Researcher: A phenylalanine in a loop is the only aromatic residue at this site on 7,8-dihydroneopterin aldolase from Actinomycetota.

The target is MSGVADRIALTGLRARGFHGVFPEERRDGQDFVTDVVVHLDVAPAAATDDLSLTVNYAEVAGAVLEVVTGEPVDLIETVAERIARSVLDSQPVAAAVDVTVHKPGAPIEADFADVAVTVSRSRP

The starting 88-residue minibinder is SGLSEEEREAILAELPERDAAAMRRFFGGMDRAQKQIEQLRAGEVTLEQAENRLQYFEFLAQMMPEEYREEFERILEELRELLEEARR

Computed backbone of the complex, before any changes:
Amino acid sequence: MSGVADRIALTGLRARGFHGVFPEERRDGQDFVTDVVVHLDVAPAAATDDLSLTVNYAEVAGAVLEVVTGEPVDLIETVAERIARSVLDSQPVAAAVDVTVHKPGAPIEADFADVAVTVSRSRP
Amino acid sequence: SGLSEEEREAILAELPERDAAAMRRFFGGMDRAQKQIEQLRAGEVTLEQAENRLQYFEFLAQMMPEEYREEFERILEELRELLEEARR
Repeated sequence: MSGVADRIALTGLRARGFHGVFPEERRDGQDFVTDVVVHLDVAPAAATDDLSLTVNYAEVAGAVLEVVTGEPVDLIETVAERIARSVLDSQPVAAAVDVTVHKPGAPIEADFADVAVTVSRSRP
Repeated sequence: SGLSEEEREAILAELPERDAAAMRRFFGGMDRAQKQIEQLRAGEVTLEQAENRLQYFEFLAQMMPEEYREEFERILEELRELLEEARR
């Protein structure tokens, strides 16, 4: 448990990828939308106005892009897990991270807006 | 491709931790872009996947410190040319 109450959210990070189990997903690709919530204590950064004590947003975007545009995997659970690990590895201030990966264009015959998975991970 | 592992470690040692993490991503990105060229030539990745991955490399190039950007842009230009040739 992180024990921190503050969070920074980066929402709606859209990128195209080829993840999925269906042949059309692997052939055609689709948009994935990623939300990342980083759990941290923002007080040190706020008290000193020190950028080094908070989240580097460009690095979070890089973690998302690297995984989503990278080698295809079957499950968005795997995509979310890899993004979460990358964020924790690259953002020392993060106590924990929640990563939600959406497949708004998933090839499912049911009428619904979205399929999404959320993973929550903290430092060991 | 320019810098040895020892030279890269020396650069990283001079940076604050968050900057070192970003720089590791840049060095890793260069290696992965070079690998992408090899994979395309070997037929190990589809053209569509390689073109899609290019957006990540271009994102990195925009953020890369200027002193390393020239080498990376050279790699990306080779990758772009290979992709364009493959489409013909």

Modeller: That is target F18, and the binder's second and third helices also meet a target helix containing E59, L65 and E66. All structures and outcomes here are predictions, so experiments might disagree.

Researcher: Binder E48 and N52 both lie against target F18, and N52 also hydrogen-bonds to the R16 backbone. Should we expect E48V+N52Y to improve the binder?

Modeller: No, expect a large decline, with no reliable docking. Tyrosine may be too bulky there, though either change could be responsible.

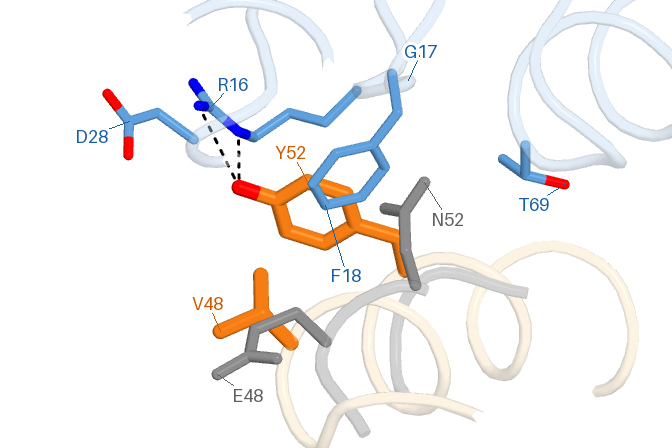
E48V+N52Y near target R16 and F18, with old side chains gray, new ones orange and target residues blue. In every panel, a dashed line is a polar contact in that particular model; the description keeps to bonds found in a majority of the models.

Researcher: Binder R25 forms salt bridges with target E59 and E66, while binder F59 covers A61, G62 and L65. Say what R25A+F59A does to the interaction.

Modeller: It loosens sharply in the prediction, leaving no dependable complex. Alanines probably leave too much of the target helix uncovered.

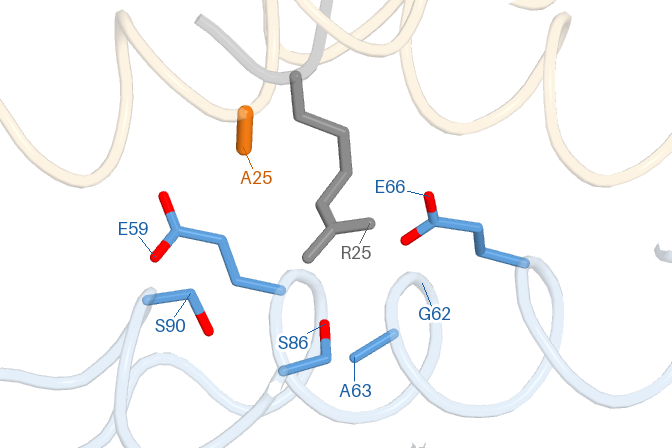
R25A near target E59, A63 and E66.

Researcher: Binder R32 pairs with target E66, and Y56 rests on G62, L65 and E66. Describe the binding consequence of R32N+Y56E.

Modeller: Decline, predicted to be steep, with the placement uncertain. Removing a positive charge and adding a negative one beside E66 plausibly causes repulsion.

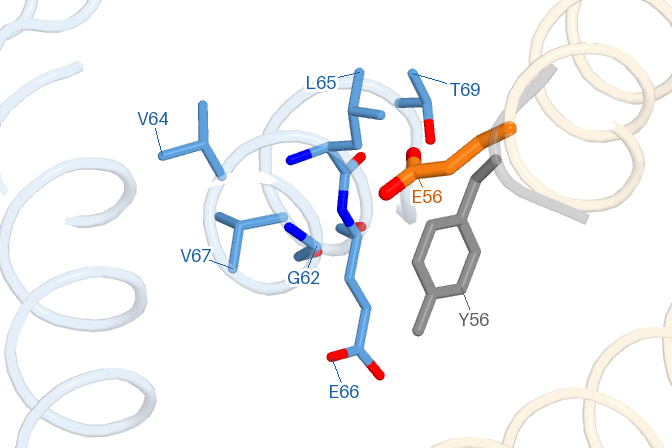
Y56E laid onto the parent's pose, near target L65 and E66.

Researcher: Binder A22 touches target E59, and E48 touches F18. Would A22S+E48P help?

Modeller: Yes, improvement is expected, and this mutant becomes the parent sequence. S22 hydrogen-bonds to target N56 and P48 stays against F18, although binder A21 pulls back from S90. The new hydroxyl may help, as may proline's nonpolar ring against an aromatic face.

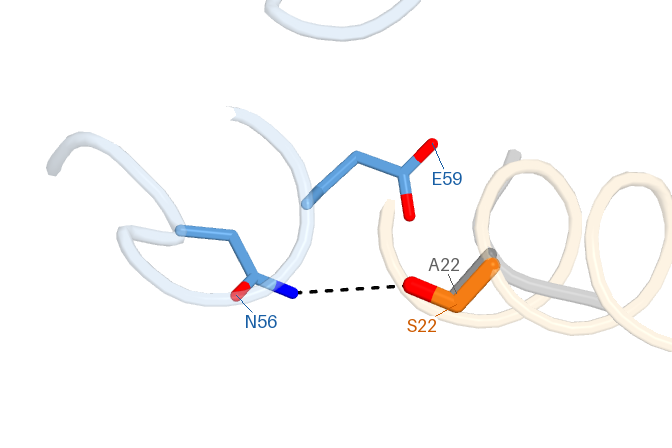
A22S near target N56 and E59.

Researcher: Binder A21 now just grazes target E59 and S90, and N52 still meets R16 and F18. What does A21D+N52L do?

Modeller: It greatly loosens the modelled interaction, and no convincing arrangement emerges. Aspartate may clash in charge with E59, or leucine may fit poorly.

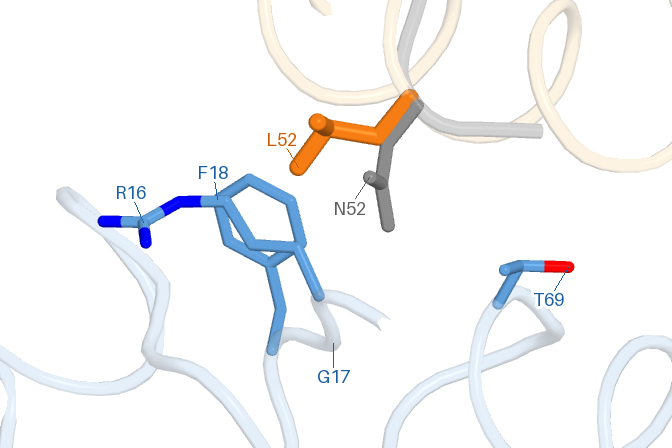
N52L laid onto the parent's pose, near target R16 and F18.

Researcher: Binder N52 bonds to the target's R16 backbone, and Y56 lies across G62, L65 and E66. A verdict on N52Q+Y56R?

Modeller: Decline, a severe one in the prediction, without a trustworthy fit. Glutamine may overreach, and arginine probably covers L65 less well than a ring.

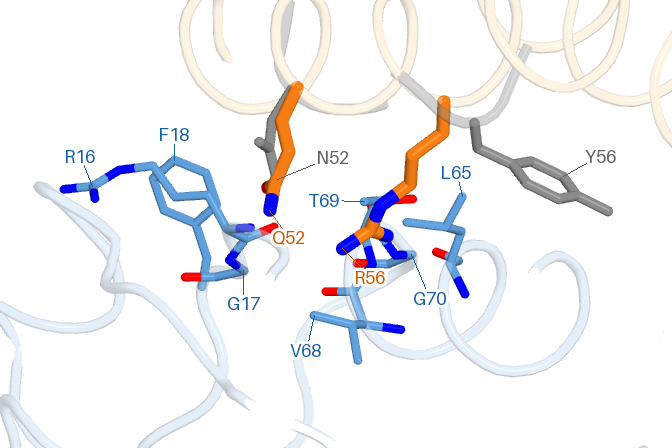
N52Q+Y56R laid onto the parent's pose, near target F18, L65 and T69.

Researcher: Binder R18 hydrogen-bonds to the backbone of target L51 and T54, and Y56 sits as before. Should R18K+Y56F improve things?

Modeller: No, expect a decline. K18 loses those bonds and touches P92 instead, while F56 keeps L65 and E66 but leaves G62. Lysine probably cannot span the loop as arginine's branched tip does.

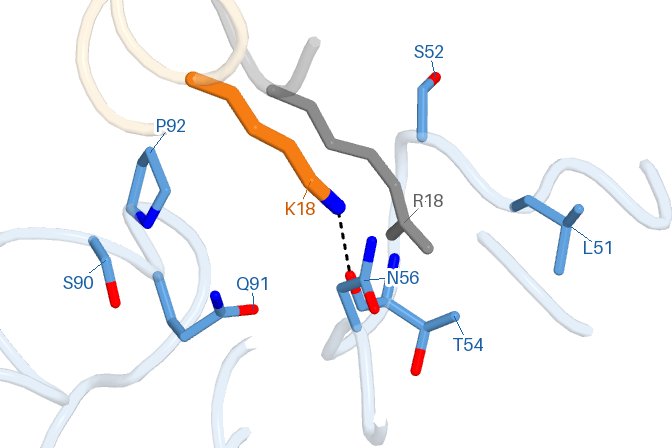
R18K near target L51, T54 and P92.

Researcher: Binder R25 bridges target E59 and E66, and binder F59 spans A58 to L65. Say what R25L+F59T does.

Modeller: It is predicted to loosen binding badly, with no credible docking. Threonine likely covers too little of that nonpolar patch, though leucine may share the blame.

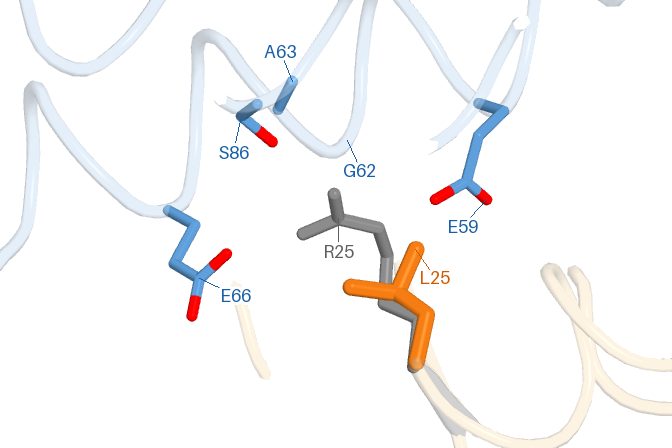
R25L laid onto the parent's pose, near target E59, A63 and E66.

Researcher: Besides its salt bridges, binder R25 lies over target G62 and A63 and bonds to S86. R32 pairs with E66. Your word for R25F+R32K?

Modeller: Improvement, as predicted, giving a new parent sequence. F25 lies on E59, G62 and A63, while K32 keeps the E66 salt bridge. Binder E17 and A21 also reach target P92 and S90. Small glycine and alanine residues probably leave room for a flat ring, making R25's polar bonds dispensable.

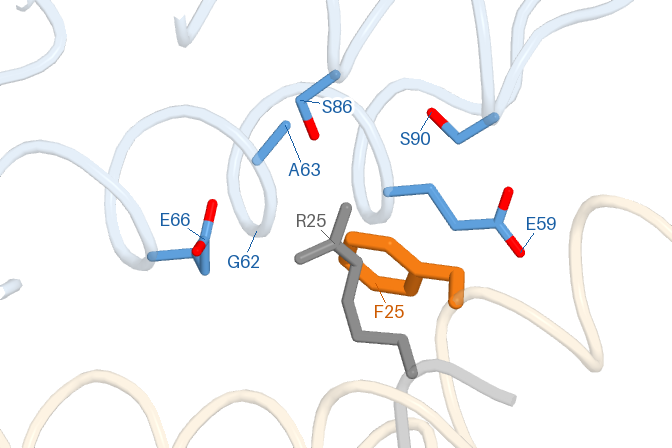
R25F near target E59, G62 and A63.

Researcher: Binder F26 only brushes target E59, and N52 retains its bond to R16. Should we expect a gain from F26K+N52V?

Modeller: Yes, a gain is expected, and both changes join the parent sequence. K26 forms a salt bridge with E59. V52 gives up the hydrogen bond but nestles against R16, F18 and T69. Compact valine may fit where tyrosine, leucine and glutamine seem not to, but its contribution cannot be separated from lysine's.

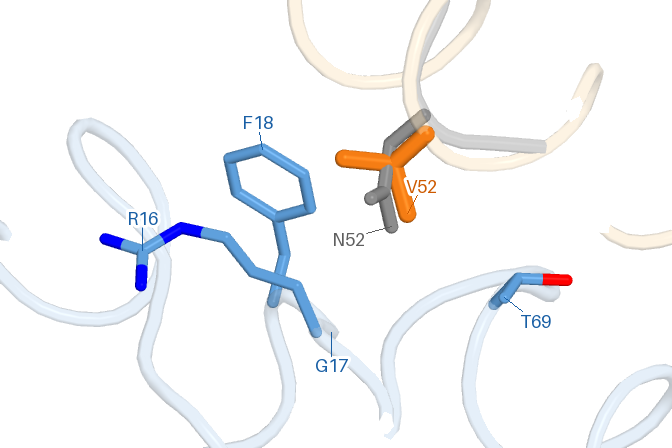
N52V near target R16, F18 and T69.

Researcher: Binder R18 now bonds to the backbone of target S52 and T54, and P48 touches F18. What does R18W+P48S do?

Modeller: It loosens the predicted interaction greatly. S48 still touches F18, but W18 contacts P92 instead of the S52 loop. Losing those backbone bonds is the likelier cost.

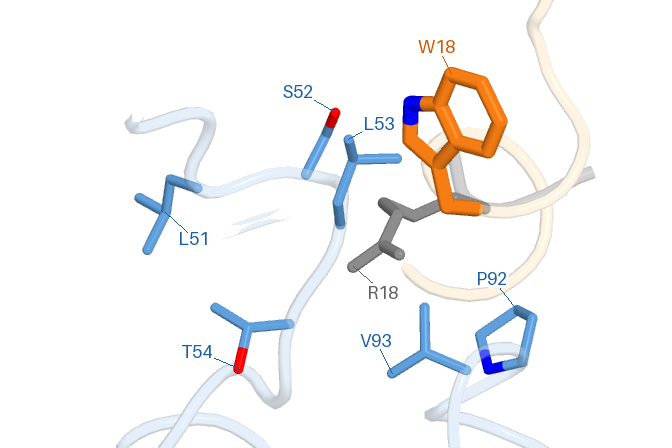
R18W near target S52, T54 and P92.

Researcher: Binder R53 hydrogen-bonds to target T69 and the E66 backbone, and binder F59 covers A58, A61, G62 and L65. A verdict on R53I+F59Y?

Modeller: Decline is the prediction. Y59 keeps that patch and adds a bond to the A58 backbone, but I53 merely touches T69. The new bond apparently cannot offset losing arginine's.

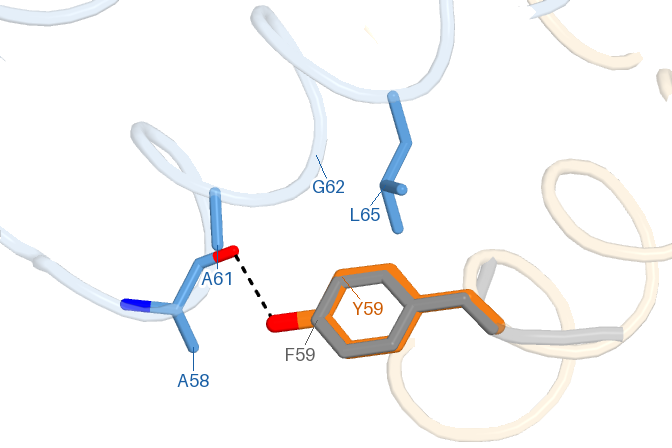
F59Y near target A58, A61, G62 and L65.

Researcher: Binder Y56 lies on target L65 and E66, beside F59 on its patch. Would Y56F+F59V improve the binder?

Modeller: No, expect a decline. F56 adds contact with G62, but V59 reaches only L65, suggesting valine is too small.

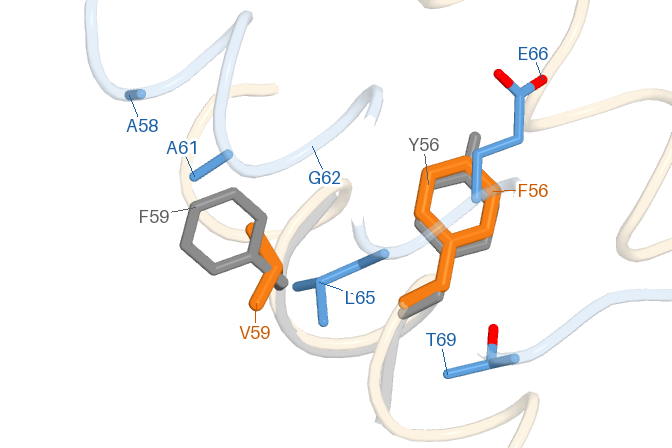
Y56F+F59V near target A58, G62, L65 and E66.

Researcher: Binder D31 has no consistent target contact, while Y56 meets L65 and E66. Say what D31N+Y56F does.

Modeller: It loosens the modelled interaction. N31 makes no lasting contact either, and F56 keeps the same neighbours, so the contacts do not explain it. Every mutant with Y56F so far declines, hinting that the hydroxyl matters.

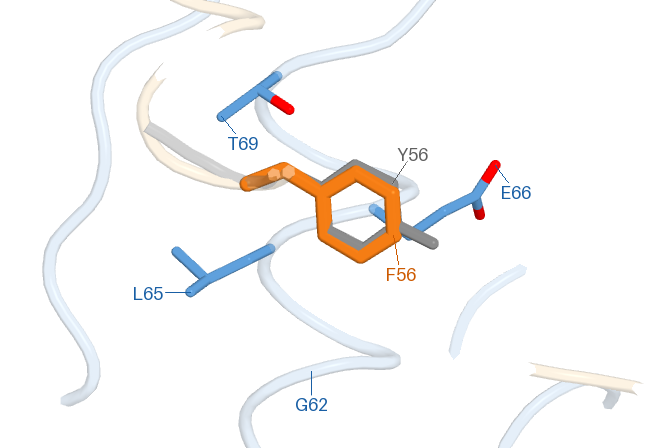
Y56F near target L65 and E66.

Researcher: Binder R18 holds the backbone of target S52 and T54, and P48 meets F18. Your word for R18A+P48D?

Modeller: Decline, by the prediction. D48 still touches F18, but A18 hardly reaches S52 or P92. The lost hydrogen bonds again seem likely to matter.

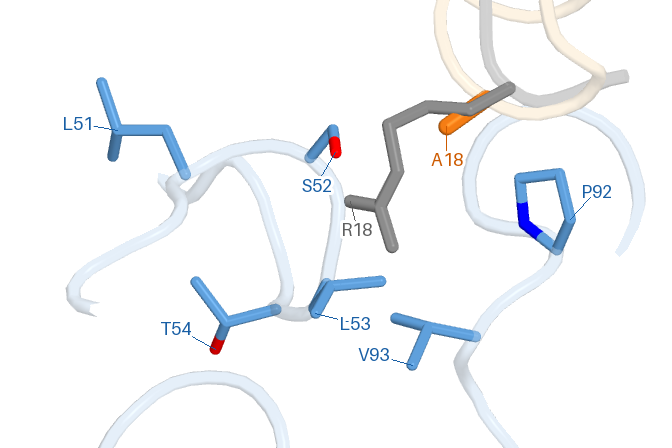
R18A near target S52, T54 and P92.

Researcher: Binder K32 pairs with target E66, and R53 bonds to E66 and T69. Should K32E+R53A help?

Modeller: No, expect a large decline. E32 loses steady contact and A53 scarcely reaches T69. Both links to E66 disappear, and the added acid probably repels it.

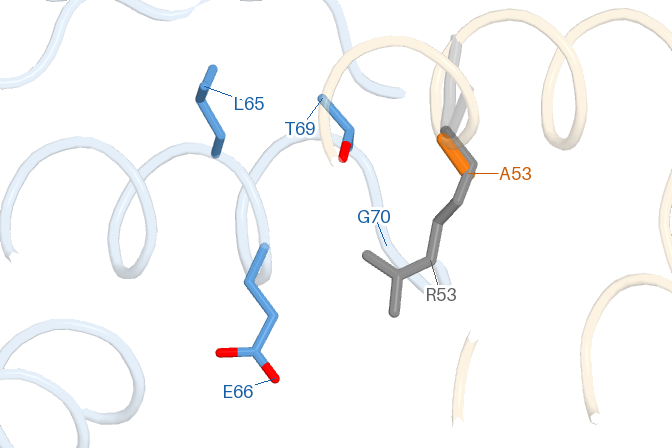
R53A near target E66, T69 and G70.

Researcher: Which design is best overall?

Modeller: The one carrying A22S+R25F+F26K+R32K+E48P+N52V. It is predicted to be far better than the start, with a confidently modelled interface in which S22 now bonds to target E59.

Its sequence is SGLSEEEREAILAELPERDAASMRFKFGGMDKAQKQIEQLRAGEVTLPQAEVRLQYFEFLAQMMPEEYREEFERILEELRELLEEARR

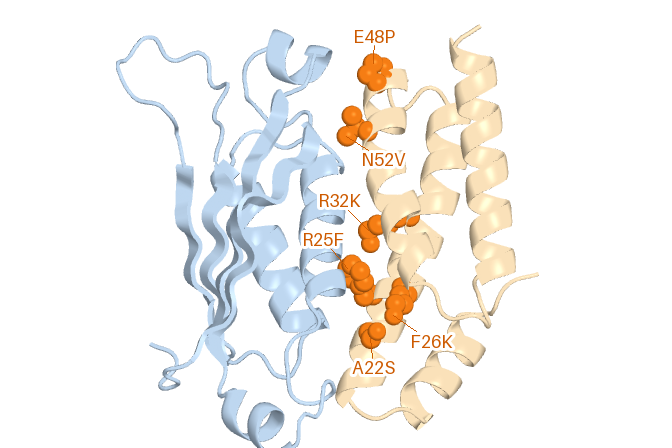
The final complex, target pale blue and binder pale orange, with side chains that differ from the start as orange spheres.

Researcher: What does this target want from a binder?

Modeller: The predictions favor aromatic rings along its helix: binder F25 over target G62 and A63, Y56 over L65 and E66, and F59 over A58 to L65. They favor positive charges, K26 and K32, facing target E59 and E66, and compact nonpolar P48 and V52 against F18. Arginines suit binder positions 18 and 53, where they reach the target backbone.

They argue against acids facing those glutamates, small residues at binder 59, longer side chains at 52, and replacing R18, R53 or Y56. Since every mutant pairs its changes, these preferences remain inferences.